Mutations in a nanobody directed at a SiaC family protein

The target was a SiaC family regulatory phosphoprotein domain-containing protein from Flammeovirgaceae.

Target sequence: MEKLFIKKKEFVPEVNFDPTKGLLEISGQSYHEYTAEFFEPLFVWVSKYLETSGLNVTLNYKMTYFNTASSKSFFKIIEMLQEYQEKGKGDAVVNWYYKKDDEDMLETGEDFISDSGWKNINLIAY

Starting nanobody, numbered sequentially: QVQLQESGGGLVQAGSSLRLACAATGSLFDIRIRGWYRQAPGKQRGMVAIIRSNGRTKYADSVKGRFTISRDNAKNTVYLQMNSLKPEDTATYYCHALDREVDDGNVIIYLYWGQGTQVTVSS

Predicted starting complex, target first:
């Protein structure tokens, strides 16, 4: 499985998926018209990785701004990790980072917890 | 102990309106009634409407323009006004709350669900 790296640009997040460490990171801003096209290869990569991996997987989100389409895409990847763990393939955890005093970002993370019912979503202030 | 008290469900004809209410009692830390989820037979529970702490709202696409969520902070009560009901809205509606424990920048979330109130919409 090859590493997936996408360089940060204005309104395009940085993506850093390391298959050997089981470390998946998405950070920055995600606010553009073609969000579905941006995230589709990420879904393909994660799906293939989770089919073949036996590692513990950590997903880090450190977002500063994003649109509704992006938040739906974030949640789809969370659901993939939840399924991976629930099928007993390996442990998985999601770290949702939010700046101290960013109540909207914190509540977005709470929505993910409520929508999934999954206890392995951590809300991390920085 | 946190208790969620739901009311306002029932059997109505298509095109009718219903108003759901949810009040919370008890709290260990920082209870917040977030809104309403629903589950039809054979389907997963899904978000219907959420009200954020700053009053901003979020709706499932299927209910936008027909449902309105609101909060009465004095009564610690959240309402869901459901207008122009359709047979597709038939489900058990669950009040949803969370309690937030903050410990030195770490946040622990405790999820709470009401017992559910049935909404049945006949054609």

All structures were modeled, and every effect on binding is a prediction drawn from them rather than a measurement.

Design 1. The nanobody received R32->K in CDR1 and I109->V in CDR3. R32 had formed salt bridges with target E103 and E107, and I109 had packed against target E110 and L123. Predicted binding was stronger, and this design became the parent sequence. Both new side chains only grazed the target, but nanobody R100 gained a salt bridge to E107, which may have offset the loss at position 32.

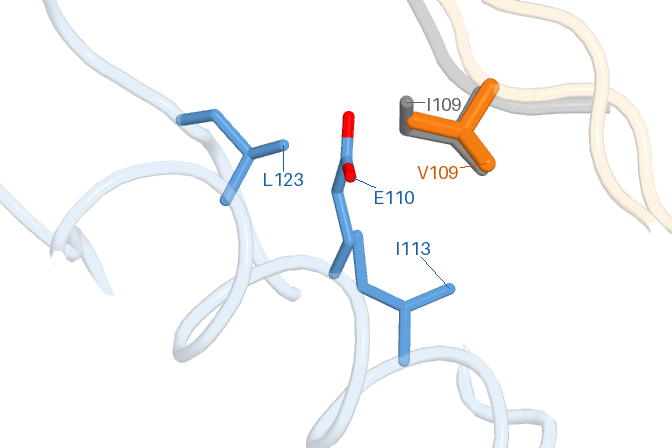
I109->V near target E110, I113 and L123, with the old side chain gray, the new one orange and target residues blue. Only one of the repeated predictions is pictured each time, with dashes for its possible hydrogen bonds; the text counts only contacts that most of the models share.

Design 2. I50->W in CDR2 was paired with D103->I in CDR3. I50 had brushed target D111, while nanobody D103 had no stable contact. The design was predicted to bind worse and was dropped. W50 packed against D111 and D115, and I103 stayed clear of the target, so the contacts did not explain the decline.

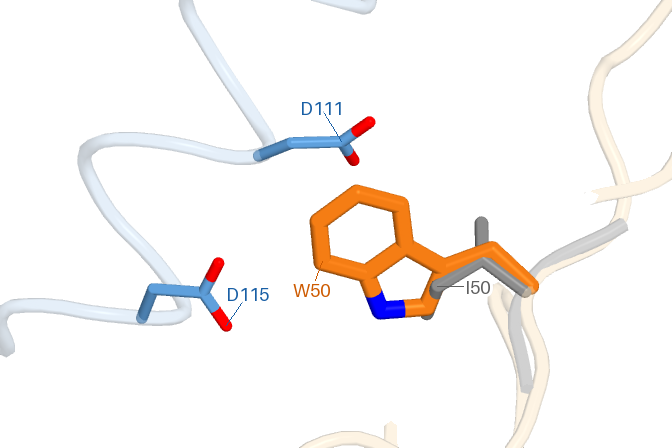
I50->W beside target D111 and D115.

Design 3. I50->W was combined with K58->R, also in CDR2. I50 had lightly touched target D111, and K58 both D111 and D115. Predicted binding was weaker, and the parent sequence was retained. W50 lay against both aspartates, but R58 engaged neither. In this pose the large ring may have covered their charges without a compensating partner.

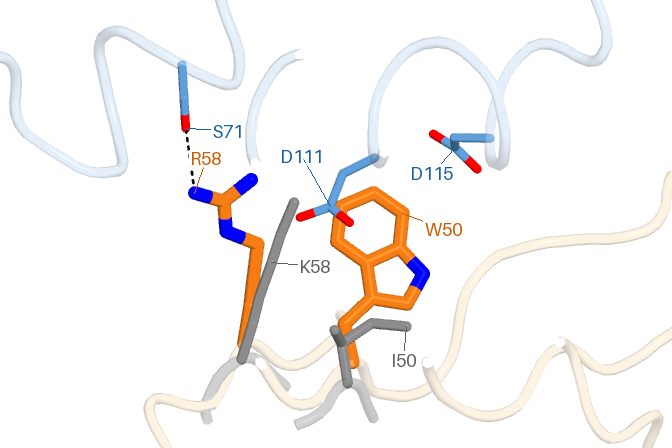
I50->W and K58->R with target S71, D111 and D115.

Design 4. The mutations were R52->Q in CDR2 and D103->I. R52 had packed against target E107, hydrogen-bonded to T108 and formed a salt bridge with D111; nanobody D103 had no lasting contact. This pair was predicted to bind worse and was not kept. Q52 managed only a hydrogen bond to D111, and I103 made no contact. A shorter, neutral side chain was probably a poorer match for this acidic helix.

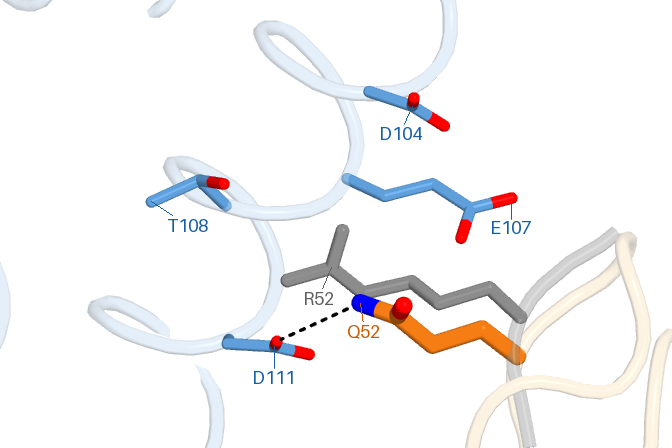
R52->Q with target D104, E107, T108 and D111.

Design 5. R52->S and K58->N replaced two basic CDR2 residues. R52 had engaged target E107, T108 and D111, whereas K58 had skimmed D111 and D115. Predicted binding was far weaker, and both were discarded. S52 scarcely reached E107, and N58 lost contact. Salt bridges from nanobody R34 to E110 and from R100 to E107 also disappeared, suggesting that the loss of charge unsettled the wider interface.

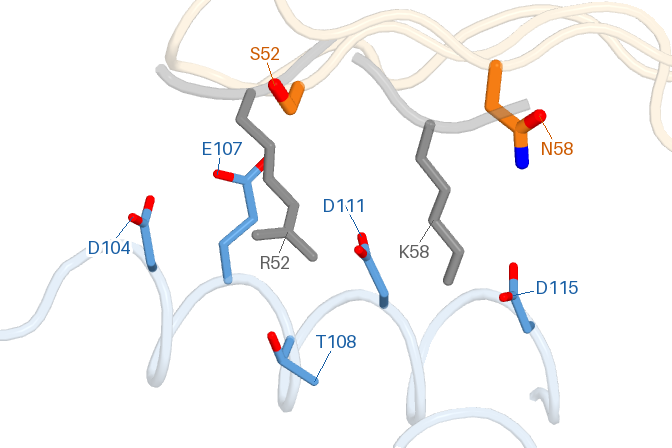
R52->S and K58->N with target D104, E107, T108, D111 and D115.

Design 6. K58->R was joined by R100->H in CDR3. K58 had marginal contact with target D111 and D115; R100 had formed salt bridges with E103, E107 and E110 and rested on L106. Predicted binding was essentially unchanged, so the parent sequence stayed. R58 formed salt bridges with both aspartates, while H100 kept the L106 packing but offered only a hydrogen bond to E110. The gain at one site may have balanced the loss at the other.

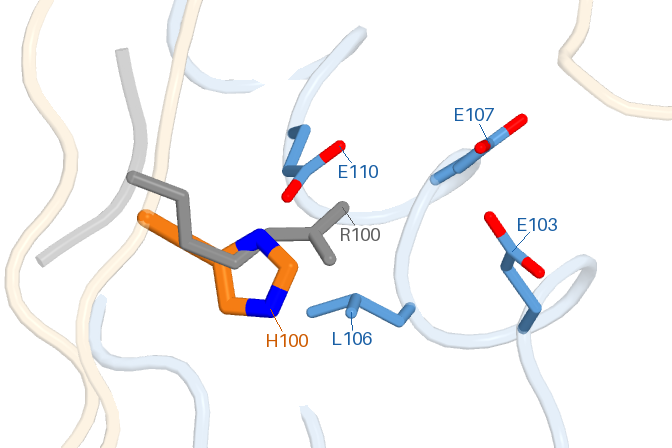
R100->H with target E103, L106, E107 and E110.

Design 7. L28->I and R34->M both lay in CDR1. L28 had no stable target contact, and R34 had formed salt bridges with target E110 and D111. The design was predicted to bind better and became the parent sequence. Neither new residue held a contact, but the pose shifted. Nanobody R52 gained salt bridges to E107 and E110 and a hydrogen bond to the E107 backbone, while Y37 and S53 lost hydrogen bonds. Removing R34 may have let R52 take over the acidic patch, although the two mutations were not tested separately.

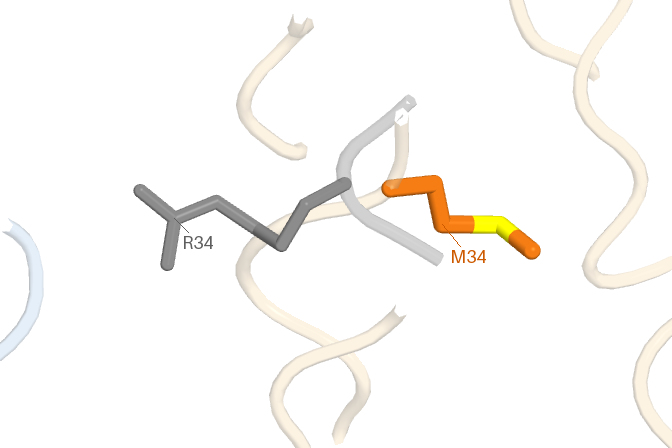
R34->M, with the old nanobody laid onto the new pose and no target residue near enough to be drawn.

Design 8. I33->T in CDR1 accompanied R100->N. I33 had grazed target E110, D111 and S114, and R100 had paired with E103 and E110 while packing against L106. Predicted binding was much weaker, and neither was retained. T33 barely reached E110, and N100 kept just a hydrogen bond to it. Nanobody V107 also left L106. Asparagine lacks arginine's charge and long aliphatic stem, a likely cost, though T33 may have contributed.

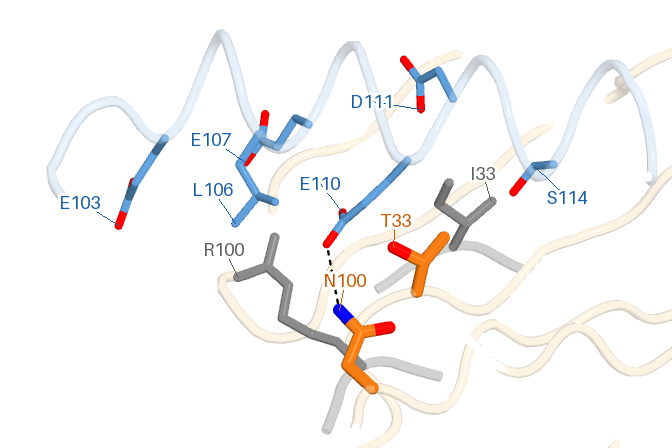
R100->N and I33->T with target E103, L106, E107, E110, D111 and S114.

Design 9. V107->I and L111->T were made in CDR3. V107 had packed against target L106, and L111 against I113 and G117. The result was predicted to bind worse and was set aside. I107 preserved the L106 contact, but T111 hardly touched I113, and nanobody V109 lost its packing there. Small, polar threonine probably covered this nonpolar patch less well.

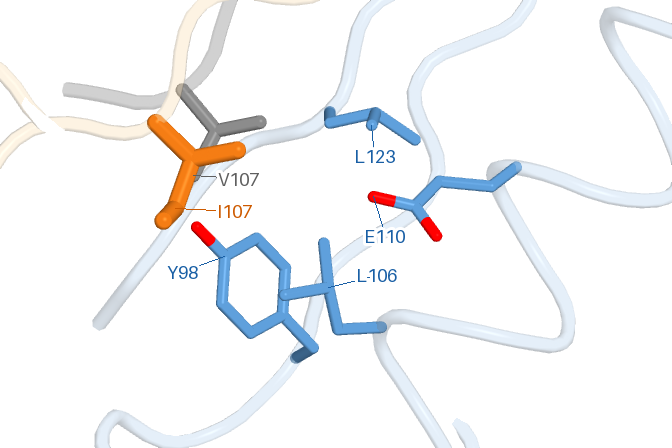
V107->I with target Y98, L106, E110 and L123.

Design 10. N54->L in CDR2 was combined with L98->I in CDR3. N54 had brushed target E107, and L98 had lain against E110 and S114. Predicted binding was weaker, leaving the parent sequence in place. L54 made no stable contact, and I98 packed against I113 and S114 instead of E110. Other contacts were gained, so the cause was unclear.

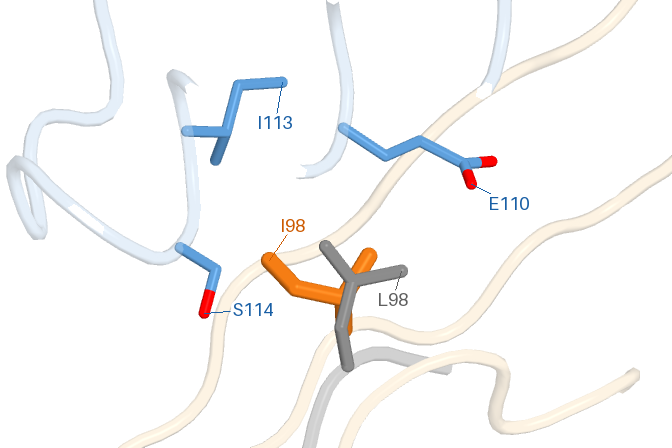
L98->I with target E110, I113 and S114.

Design 11. The mutations were K32->W in CDR1 and R56->D in CDR2. K32 had only skimmed target E110, while R56 had formed a salt bridge with E107. The design was predicted to bind far worse and was dropped. No reliable binding arrangement emerged. Aspartate facing an acidic helix would be expected to repel it, although the bulk of W32 could also have interfered.

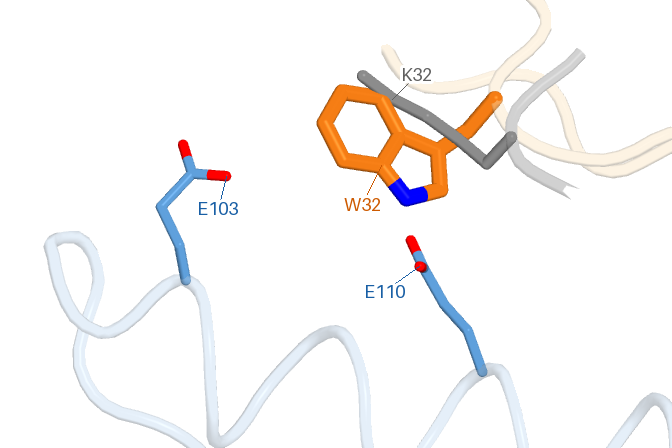
K32->W with target E103 and E110.

Design 12. R52->W and R100->W were introduced together. R52 had formed salt bridges with target E107, E110 and D111, and R100 with E103 and E110. Predicted binding was far weaker, and the parent sequence stood. The nanobody could not be placed with confidence, probably because rigid, neutral rings could not replace flexible cations among these carboxylates.

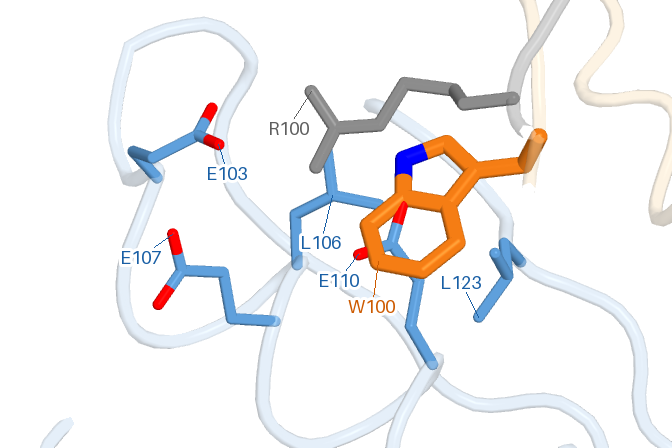
R100->W, laid onto the earlier design's pose, with target E103, L106, E107, E110 and L123.

Design 13. H96->T and L98->I both fell in CDR3. H96 had hydrogen-bonded to target S114, and L98 had packed against E110 and S114. This combination was predicted to bind worse and was not carried forward. T96 lost contact, and I98 again moved from E110 to I113. Nanobody R52 and R56 lost their salt bridges to E107, which may have outweighed new framework contacts around G117.

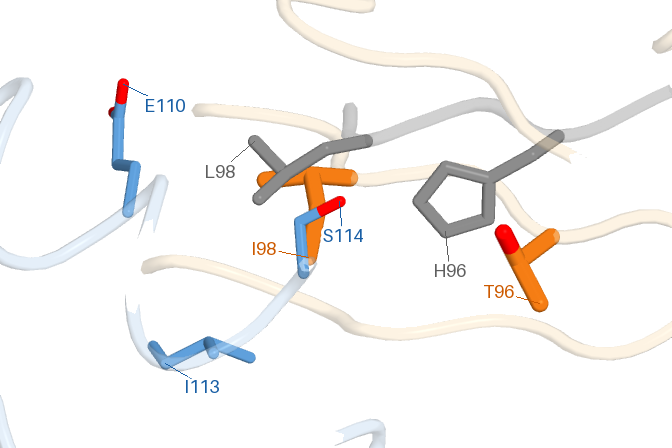
L98->I and H96->T with target E110, I113 and S114.

Design 14. I50->W and K58->R, the pair from design 3, were applied to the current parent sequence. Here I50 had no stable contact, and K58 just touched target D115. Predicted binding was stronger, and this became the parent sequence. W50 packed against D111, S114 and D115 and hydrogen-bonded to D115, while R58 formed salt bridges with both aspartates. Framework Y37 gained hydrogen bonds to the backbone of D115 and G117. Only L28->I and R34->M distinguished this design from design 3, so the pose they produced probably allowed both larger side chains to engage.

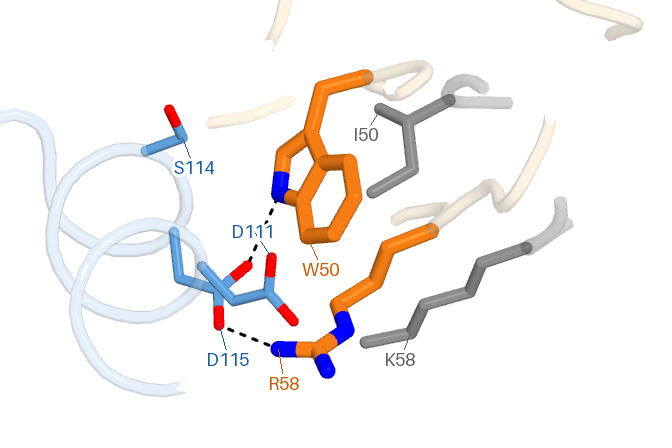
I50->W and K58->R with target D111, S114 and D115.

Design 15. I33->V was paired with R52->L. I33 had packed against target E110 and S114, and R52 had paired with E107, E110 and D111. The design was predicted to bind much worse and was discarded. Modeling found no dependable pose. Leucine can form neither salt bridges nor side-chain hydrogen bonds, making it a likelier cause than the modest trimming at position 33.

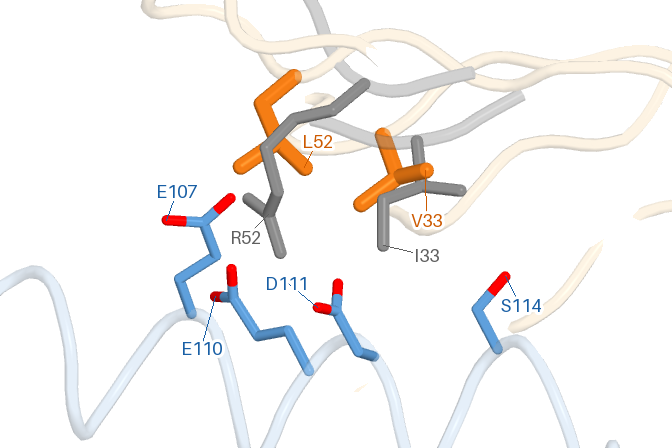
R52->L and I33->V with target E107, E110, D111 and S114.

Design 16. R100->N and V107->P were made in CDR3. Both original residues had packed against target L106, and R100 had also formed salt bridges with E103 and E110. Predicted binding was weaker, so neither was kept. N100 hydrogen-bonded to E110, and P107 moved onto the strand residues Y98 and L123. That packing apparently did not repay the loss of the salt bridges and the L106 contacts.

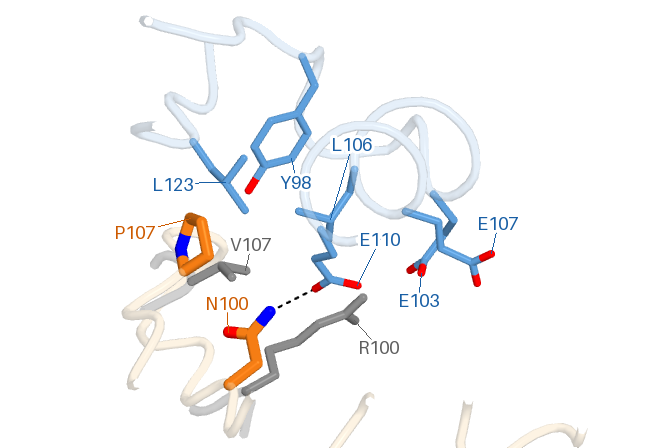
R100->N and V107->P with target Y98, E103, L106, E107, E110 and L123.

Design 17. H96->R and L111->I were introduced in CDR3. H96 had hydrogen-bonded to target S114, and L111 had rested on I113. Predicted binding was about the same, and the parent sequence was retained. R96 lightly touched I113, S114 and G117, I111 only grazed I113, and nanobody Y37 lost hydrogen bonds to the target backbone. The contacts did not explain why these losses were tolerated.

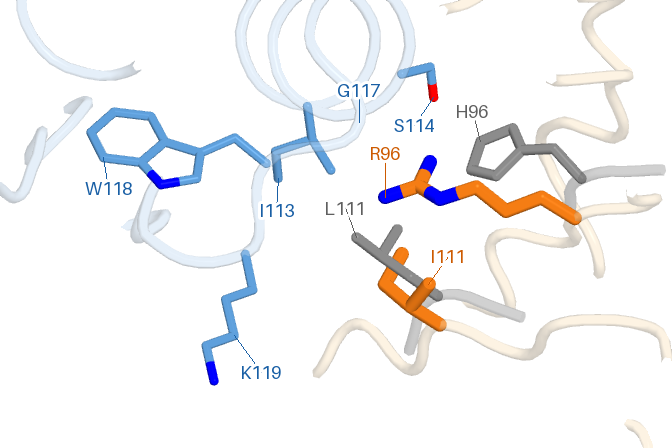
H96->R and L111->I with target I113, S114, G117, W118 and K119.

Design 14 was the best overall, with a confidently modeled interface and far stronger predicted binding than the starting nanobody. It carried L28->I, R32->K, R34->M, I50->W, K58->R and I109->V.

Final sequence: QVQLQESGGGLVQAGSSLRLACAATGSIFDIKIMGWYRQAPGKQRGMVAWIRSNGRTRYADSVKGRFTISRDNAKNTVYLQMNSLKPEDTATYYCHALDREVDDGNVIVYLYWGQGTQVTVSS

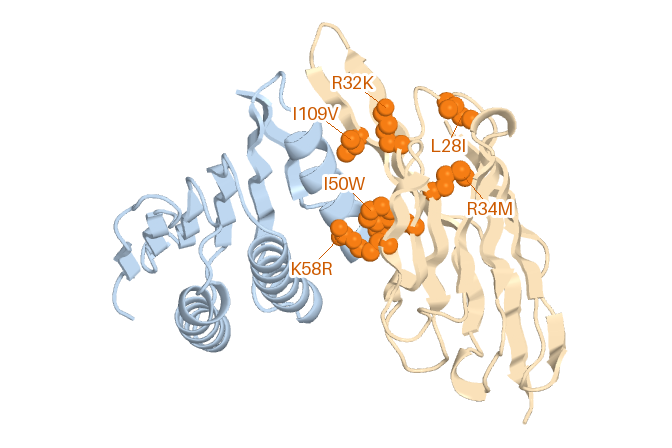
The final complex, with the target pale blue, the nanobody pale orange and side chains that differ from the start as orange spheres.

The predictions favored well-placed arginines along the target's acidic helix: nanobody R52 against E107, E110 and D111, R56 against E107 and D111, R58 against D111 and D115, and R100 against E103 and E110. Placement seemed to matter more than total charge, since the design that removed R34 was predicted to bind better. W50 with R58 was favored only after the pose had shifted. Nonpolar side chains at nanobody positions 98, 107, 109 and 111 covered target L106, I113 and L123, while I33 packed against E110 and S114, and Y37 and H96 supplied hydrogen bonds between S114 and G117.

The predictions disfavored designs with a neutral residue at nanobody position 52, asparagine or tryptophan at 100, aspartate at 56, isoleucine at 98 or threonine at 111. Each came with a second mutation, so individual effects remain inferred, and the most consistent lesson was to preserve R52.